# Side-chain replacements in an antibody Fv modelled against FliT

The target was the flagellar protein FliT from Rhodovibrio.

Target sequence: MTASSTDSAIDTRLDDLLAEARGIENALAAGHEQDATELETGIQNICTDIAALPRESARTYLPRLQDLTDALDRISGTMRGRLDGLSAELKQHGARKTAVRAYGKAGSTSSTPTGRR

Starting Fv, numbered sequentially along each chain: VH: EVQLVESGGDLVKPGGSLKLSCAASGFIVYRRSMSWVRQTPDKRLEWVATIENEGDDTYYPDTVKGRFTISRDNAKNTLYLQMSSLKSEDTAMYYCTRDIGIPLGPVYTIQYWGQGTSVTVSS VL: NIMMTQSPSSLAVSAGEKVTMNCKSSQSLLNEYLYIDLLAWYQQKPGQSPKLLIYWAEFRFSGVPDRFTGSGSGTDFTLTISSVQTEDLAVYYCHQSLEPSSQTFGGGTKLEIK

Backbone model:
């Protein structure tokens, strides 16, 4: 498959995840029990694939990833007892490692490398 | 629906202390980085403190470092700002804020603001 | 620390007019890993808290009317209102958050409707 085929697959997967999130939100609002496990797994998988893209291409997906994160927050707020598991999976190993690699510094620090004047 | 409700603002004398609280709902407080931002009487906005999601990493500008402490209580879904050695220039409306989240990296763009709580430091 | 300069400090226009306001930073706001500019625009109406309008220089937050457009990159950023409405009376602030340990706001642009 070519890069064009890969981009089309990512667009479709993002739209499917957003539709799944809306479906879960609607069902919760109607009083039905819901399981967000497939949504959580799908988001983790697509984030891994987007992170492997060239950075200029990856940036085009960031608004929809933000929308997914907002949807997960709304779902989690409704389902409450599920939040600790979701938080651990989304928060740490990808997000902090990504920031460190982007700036060439280990871990979070209380001072920025460029903030010394 | 995300809601941030600040409380604890008061009139205090210079050198005094005050603890602000922010009750958060519609999300889990440790899943997002959060901040305090103040608006001074001349309407300037100043960032005051940030706490990272899930970690205890905190950040402050030099103007408040050593005097202010941001913290959270995950069980109560509450963010705090402990202020000490207050000065007249700390007089402001204090807003609790929550950042945008994306899984690909930490960003600190403010998405939601609370209603604010007023702090006045005056003799 | 990154200085943020907004211009103009205030302006007054009639409803229906196009408005442009600017924000300049003393350093590039580009996050080179995510390829986004970490610049946001906030609207504060009288007696209200600020609200997010535009994030990462160009993306409109959910529920923000299409007349609001963010543009620019690096150090020069613009907020445009294509056809100002009476409810757009507010102060507009830009904010940079390139690093968690150094965040700064512009001084604001006050928009008045004649």
């Amino acid at each position: 498959m070519t890069a064009s085929s890969t981009d089309s697959a990512i667009d479709t997967r993002l739209d499917d995840l957003l539709a799944e999130a809306r479906g879960i939100e609607n069902a919760l609002a109607a009083g039905h029990e819901q399981d967000a496990t497939e949504l959580e797994t799908g988001i983790q998988n697509i984030c891994t694939d987007i992170a492997a893209l060239p950075r200029e291409s990856a940036r085009t997906y960031l608004p929809r990833l933000q929308d997914l994160t907002d949807a997960l927050d709304r779902i989690s707020g409704t389902m409450r007892g599920r939040l600790d598991g979701l938080s651990a999976e989304l928060k740490q190993h990808g997000a902090r490692k990504t920031a460190v690699r982007a700036y060439g510094k280990a871990g979070s620090t209380s001072s920025t490398p460029t903030g010394r004047r | 629906e995300v809601q941030l409700v600040e409380s604890g603002g008061d009139l205090v004398k210079p050198g005094g202390s005050l603890k602000l609280s922010c009750a958060a709902s519609g999300f889990i407080v440790y899943r997002r980085s959060m901040s305090w931002v103040r608006q001074t009487p001349d309407k300037r906005l100043e960032w005051v403190a940030t706490i990272e999601n899930e970690g205890d990493d905190t950040y402050y500008p030099d103007t408040v470092k050593g005097r202010f402490t941001i913290s959270r209580d995950n069980a109560k879904n509450t963010l705090y700002l402990q202020m000490s050695s207050l000065k007249s220039e700390d007089t402001a409306m204090y807003y609790c804020t929550r950042d945008i989240g994306i899984p690909l990296g930490p960003v600190y763009t403010i998405q939601y603001w609370g209603q604010g709580t007023s702090v006045t430091v005056s003799s | 620390n990154i200085m943020m300069t907004q211009s103009p400090s205030s302006l007054a226009v009639s409803a229906g007019e196009k408005v442009t306001m600017n924000c300049k930073s003393s350093q590039s706001l580009l996050n080179e890993y995510l390829y986004i500019d970490l610049l946001a625009w906030y609207q504060q109406k009288p007696g209200q808290s600020p609200k997010l309008l535009i994030y990462w220089a160009e993306f409109r937050f959910s529920g923000v009317p299409d007349r609001f457009t963010g543009s620019g990159s690096g150090t020069d950023f613009t907020l445009t209102i294509s056809s100002v409405q009476t409810e757009d009376l507010a102060v507009y602030y830009c904010h940079q958050s390139l690093e968690p340990s150094s965040q700064t706001f512009g001084g604001g642009t006050k928009l008045e409707i004649k």

All structures and effects on binding described here were computed, and should be read as plausible predictions rather than measurements.

## 1. VH D56G + VH I100L

The predicted effect of VH D56G + VH I100L on affinity was beneficial. VH position 56, in CDR-H2, had no persistent contact with the target as either aspartate or glycine. In CDR-H3, VH L100 packed against target Q66, as the isoleucine had. The pose shifted, and the backbone hydrogen bond from VH G101 to target T69 was lost. These contacts did not explain the gain, and neither replacement could be credited alone. Both were carried forward, making this design the parent for further changes.

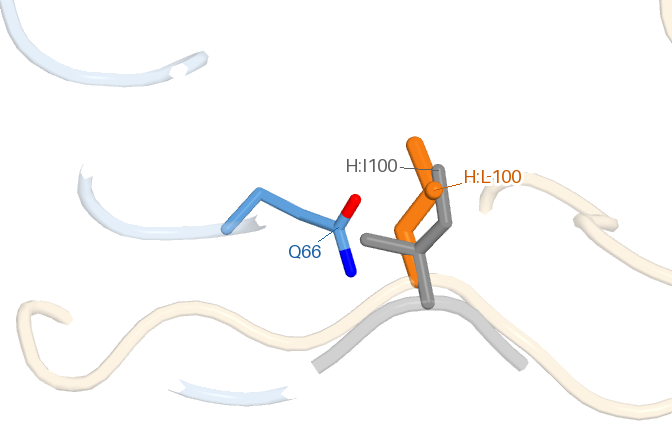
VH I100L beside target Q66, with the old side chain in gray, the new one in orange and target residues in blue. In every panel, a dashed line is a polar contact in that particular model; a bond that most other predictions lack is treated as absent in the text.

## 2. VH R31L

Introduced into the parent, VH R31L did not appreciably alter predicted binding. This CDR-H1 residue gave up a salt bridge with target D73 and instead packed against target S108. Elsewhere, VH R98 formed a salt bridge with D73, VH N77 reached target R80 and VL W56 reached target P63, while VH I28 lost target G77. The VH R31 salt bridge thus appeared dispensable, perhaps because another arginine could take over. The parent was retained.

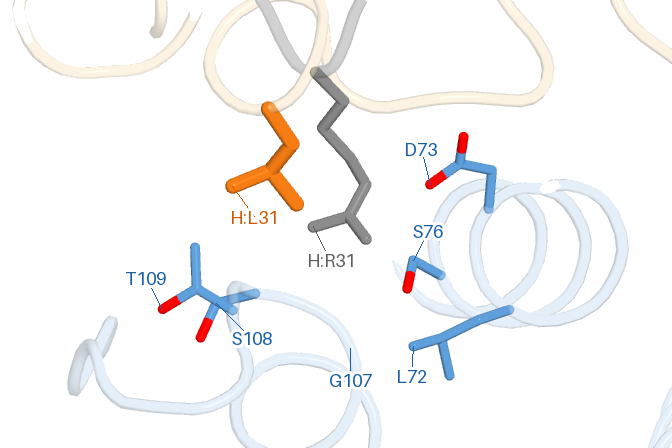
VH R31L with target L72, D73, S76 and S108.

## 3. VL I36F

The VL I36F variant, modelled with the target, was seemingly a much weaker binder. In CDR-L1, the isoleucine had packed against target L62, and the phenylalanine contacted both L62 and target R59. The pose shifted, however, and the salt bridges from VH R31 to target D73 and from VH R32 to target D70 were lost. New ones, from VH R31 to target E40 and from VH R98 to D73, evidently did not compensate. The ring may have been too bulky to fit without displacing the Fv, and it was not kept.

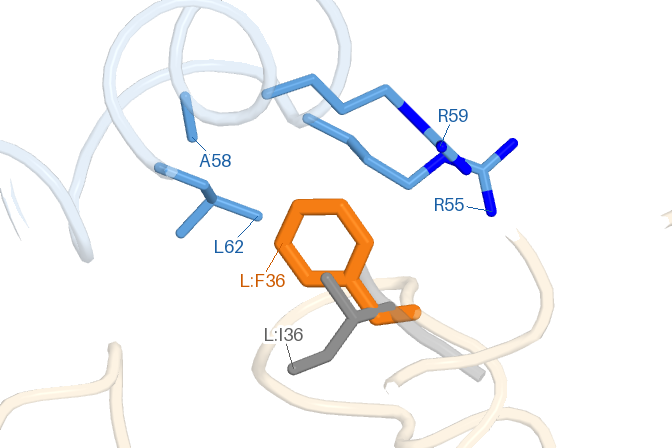
VL I36F with target R55, A58, R59 and L62, the parent superimposed on the new pose.

## 4. VH G26D + VL F59W

Predicted binding deteriorated after VH G26D + VL F59W. In CDR-H1, VH G26 had only grazed target R74, and the aspartate made similarly marginal contact with target D73, R74 and G77, without forming a salt bridge. In CDR-L2, VL W59 packed against target P63, as the phenylalanine had. A carboxylate near D73 or a larger ring at P63 could each have been unfavorable, but the design did not separate them. Neither replacement was adopted.

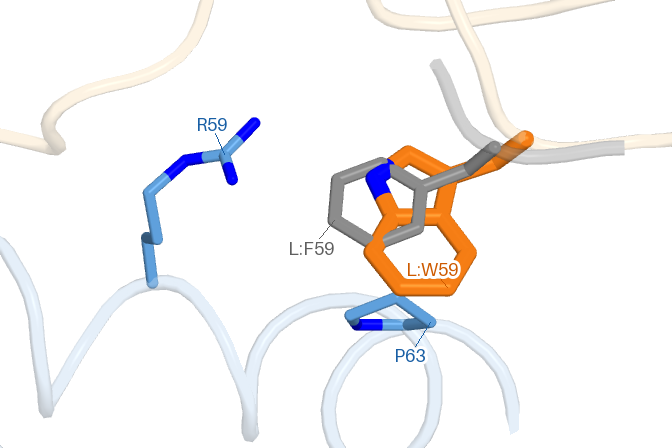
VL F59W with target R59 and P63.

## 5. VL Y35R

VL Y35R was predicted to be strongly unfavorable for binding. The CDR-L1 tyrosine had packed against target R55, E56 and R59 and made a backbone hydrogen bond to R59. With arginine, no reliable pose was obtained, so new contacts could not be assigned. Losing a flat ring that could lie against these long side chains was a likely cause, possibly compounded by placing a positive charge near the target arginines. The tyrosine was kept.

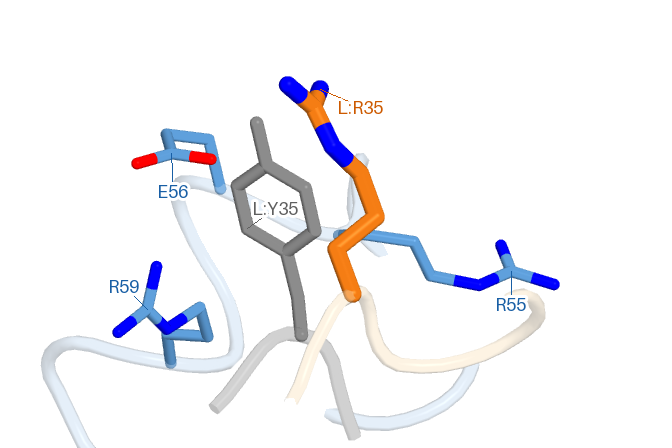
VL Y35R with target R55, E56 and R59.

## 6. VH I28L

The expected effect of VH I28L on affinity was beneficial. Both isoleucine and leucine at this CDR-H1 position packed against target S76, G77 and R80, so the gain did not reflect a new partner. Leucine branches farther from the backbone and may have fitted better over the flat helix surface at G77. This design became the parent.

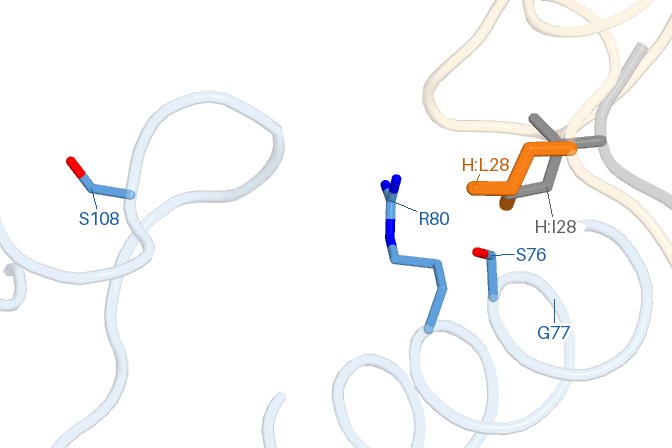
VH I28L with target S76, G77, R80 and S108.

## 7. VH I102Q + VL Y35D

Swapped into the parent, VH I102Q + VL Y35D severely impaired predicted binding. VH I102, in CDR-H3, had packed against target L62, L65 and Q66, whereas the glutamine held no lasting contact. VL D35 only brushed target R55, without the packing or backbone hydrogen bond of the tyrosine.

The pose shifted, separating VL I36 from L62 and VH L28 from target G77, although VH N74 and A75 gained backbone hydrogen bonds to target R80 and VH R98 paired with target D73. Both replacements removed nonpolar surface, which probably mattered, but their contributions could not be separated. The design was discarded.

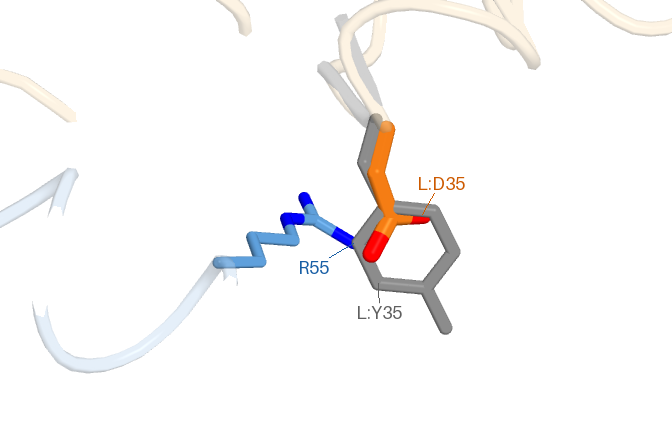
VL Y35D with target R55, the parent superimposed on the new pose.

## 8. VH L104I

In the modelled complex, the VH L104I variant appeared to be a weaker binder. The CDR-H3 leucine had packed against target C47 and L65, and the isoleucine kept C47 but exchanged L65 for target L62. Because the side chains are isomers of similar hydrophobicity, the difference probably lay in shape, with branching near the backbone fitting this nonpolar patch less well. The leucine was retained.

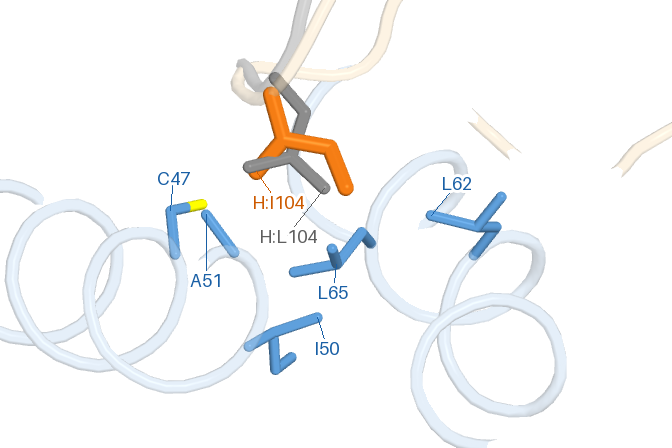
VH L104I with target C47, I50, A51, L62 and L65.

## 9. VL Y35F

Computed binding of the target worsened after VL Y35F. The phenylalanine preserved the packing against target R55, E56 and R59 and the backbone hydrogen bond to R59, but the pose shifted. The contacts alone did not account for the loss, although the tyrosine hydroxyl may have suited these charged surroundings better than a bare ring. The parent was unchanged.

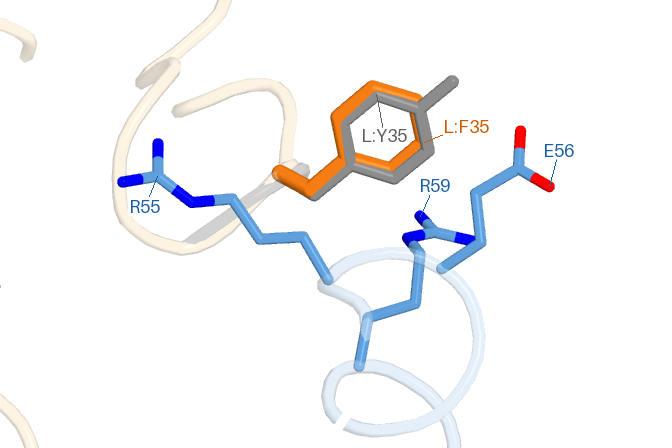
VL Y35F with target R55, E56 and R59.

## 10. VL Y35T

The predicted effect of VL Y35T on binding was highly unfavorable, and the complex could not be modelled with confidence. Threonine offered a hydroxyl but was presumably too short to cover target R55, E56 and R59 as the tyrosine had. Together with the milder loss for phenylalanine, this suggested that the ring mattered most and that the hydroxyl helped in addition. The replacement was dropped.

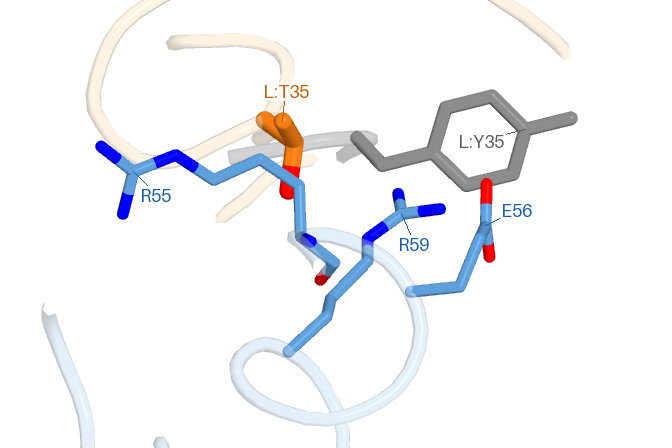
VL Y35T with target R55, E56 and R59.

## 11. VH R31Y + VH R98K

The modelled effect of VH R31Y + VH R98K on affinity was detrimental. VH R31 had packed against target D73 and formed a salt bridge with it, whereas the tyrosine contacted target T112 in a loop. At the base of CDR-H3, VH K98 paired with D73 instead of the arginine's partner, target D70.

VH R32 also lost D70, VH L28 lost target G77, and VH G101 lost a backbone hydrogen bond to target Q66. In exchange, VH F27 packed against D73, and VH N74 and A75 made backbone hydrogen bonds to target R80. Since VH R31L had been tolerated, the loss of charge pairing at D70 was a plausible cause, though neither replacement was tested alone. The parent was retained.

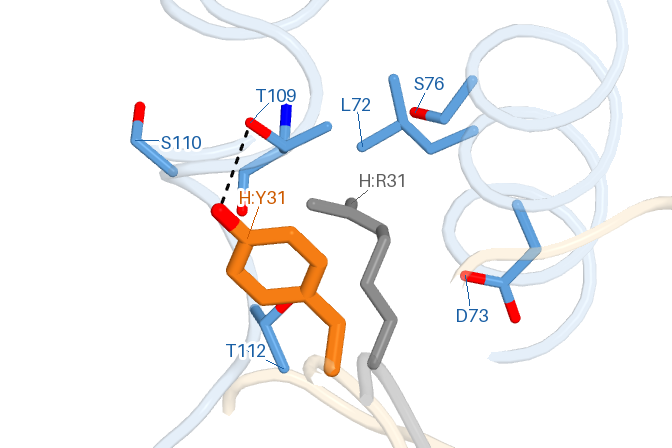
VH R31Y with target L72, D73, S76 and T112.

## 12. VH R32L + VH G101T

Placed in the parent, VH R32L + VH G101T greatly weakened predicted binding. In CDR-H1, VH R32 had formed salt bridges with target D70 and D73, but the leucine merely packed against D73. VH T101 kept the glycine's backbone hydrogen bond to target Q66, added one to target T69, and hydrogen-bonded to D73.

The pose shifted, and although VH P103 gained T69, packing was lost between VH I102 and target L65, VL Y35 and target R59, and VL I36 and target L62. Removing a positive charge from this acidic patch may have outweighed the new hydrogen bonds, but the threonine could also have contributed. Neither replacement was kept.

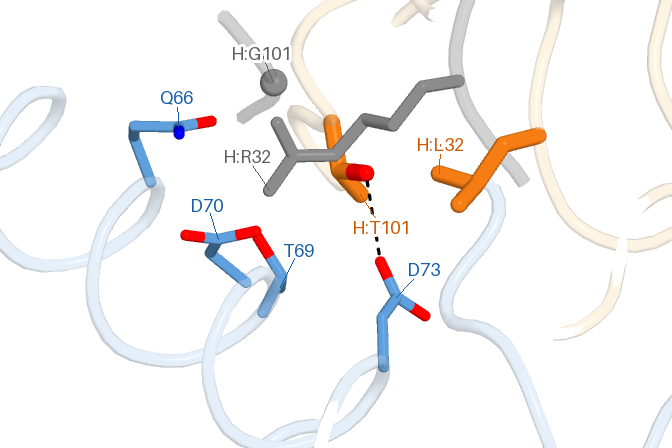
VH R32L + VH G101T with target Q66, T69, D70 and D73.

## 13. VL I36F + VL E58F

The VL I36F + VL E58F variant was seemingly a far weaker binder, and its model gave no dependable pose. In the parent, VL I36 had packed against target L62, and VL E58 in CDR-L2 had formed a salt bridge with target R59, which phenylalanine cannot do. VL I36F had already caused a large predicted loss alone, so the separate cost of VL E58F remained unknown. The design was set aside.

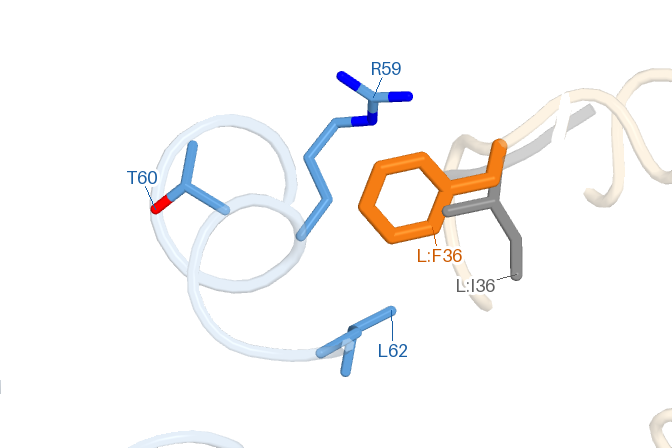
VL I36F with target R59, T60 and L62, the variant superimposed on the parent's pose.

## 14. VL F59Y

Predicted binding declined sharply after VL F59Y. The tyrosine packed against target P63, as the phenylalanine had, and VL W56 also gained contact with P63, while VH G101 lost its backbone hydrogen bond to target Q66. These modest changes did not readily explain so large an effect. Taken with the design containing VL F59W, the result hinted that a larger, more polar ring was poorly accommodated here. The phenylalanine was retained.

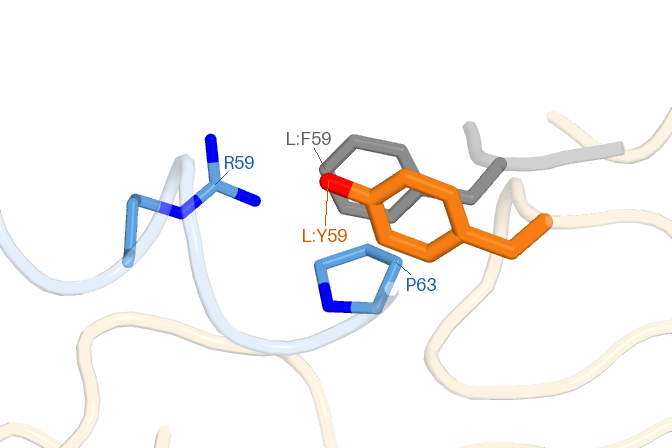
VL F59Y with target R59 and P63.

## 15. VH L28K

VH L28K was expected to be very unfavorable for binding. The leucine had packed against target S76, G77 and R80, whereas the lysine made only glancing contact with target R80 and D84, and the pose shifted. Lysine probably lacked the branched nonpolar surface that both leucine and isoleucine had supplied, and its charge may have been repelled by R80. It was not carried forward.

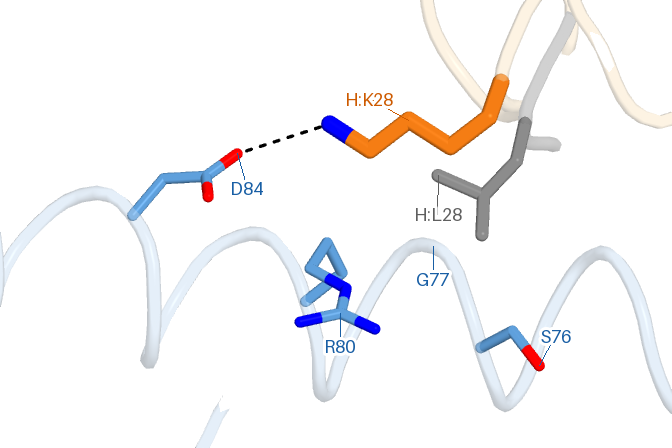
VH L28K with target S76, G77, R80 and D84.

## 16. VH G101N

The computed effect of VH G101N on affinity was beneficial. The glycine had made a backbone hydrogen bond to target Q66, and the asparagine kept this and added one to target T69. VH R32 also gained a hydrogen bond to the backbone of T69 and VL W56 packed against target P63, while VH L104 lost target L65.

Asparagine may have steadied CDR-H3 against the target helix. Threonine had made similar backbone bonds in design 12, but there the VH R32 salt bridges were absent, so the comparison did not establish which side chain was preferable. This design became the parent.

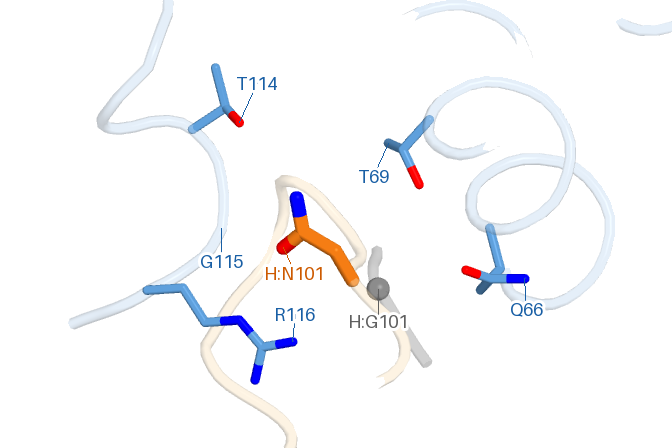
VH G101N with target Q66, T69, T114, G115 and R116.

## Final design and features favored by the predictions

Design 16 was the best overall and carried VH I28L + VH D56G + VH I100L + VH G101N. It was predicted to bind far better than the starting Fv, and its interface was modelled with confidence.

Final sequence: VH: EVQLVESGGDLVKPGGSLKLSCAASGFLVYRRSMSWVRQTPDKRLEWVATIENEGGDTYYPDTVKGRFTISRDNAKNTLYLQMSSLKSEDTAMYYCTRDLNIPLGPVYTIQYWGQGTSVTVSS VL: NIMMTQSPSSLAVSAGEKVTMNCKSSQSLLNEYLYIDLLAWYQQKPGQSPKLLIYWAEFRFSGVPDRFTGSGSGTDFTLTISSVQTEDLAVYYCHQSLEPSSQTFGGGTKLEIK

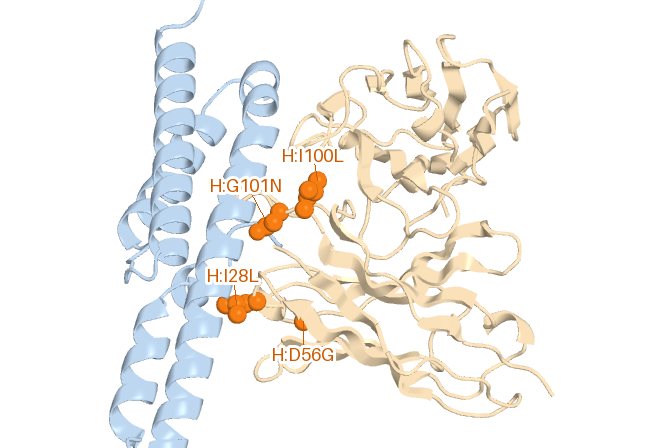
The final complex, with the target in pale blue, the Fv in pale orange and side chains that differ from the start as orange spheres.

The predictions favored nonpolar CDR-H3 side chains against the target's helical surface. VH I102 covered target L62, L65 and Q66, VH L100 lay against Q66, VH P103 met target C47 and T69, and VH L104 met C47 and target A51. Leucine was preferred to isoleucine at VH 104, and asparagine to glycine at VH 101, where backbone hydrogen bonds reached Q66 and T69. At VH 28, over target S76, G77 and R80, leucine was preferred to isoleucine and strongly to lysine.

The acidic patch at target D70 and D73 appeared to call for arginine at VH 32 and 98, although these positions were varied only in combination with others. VH Q111 also hydrogen-bonded to D70, while the arginine at VH 31 was replaceable by leucine.

In VL, the models favored tyrosine at 35 against target R55, E56 and R59, isoleucine over phenylalanine at 36 against target L62, and phenylalanine at 59 against target P63. VL E32, W56 and E58 completed this side through a backbone hydrogen bond to R55, packing on L62, P63 and Q66, and a salt bridge with R59, respectively, though none was varied alone.

Overall, the predictions argued against removing the ring or hydroxyl of VL Y35, enlarging VL I36 or F59, placing polar or charged side chains at nonpolar contacts, and leaving target D70 without a positively charged partner.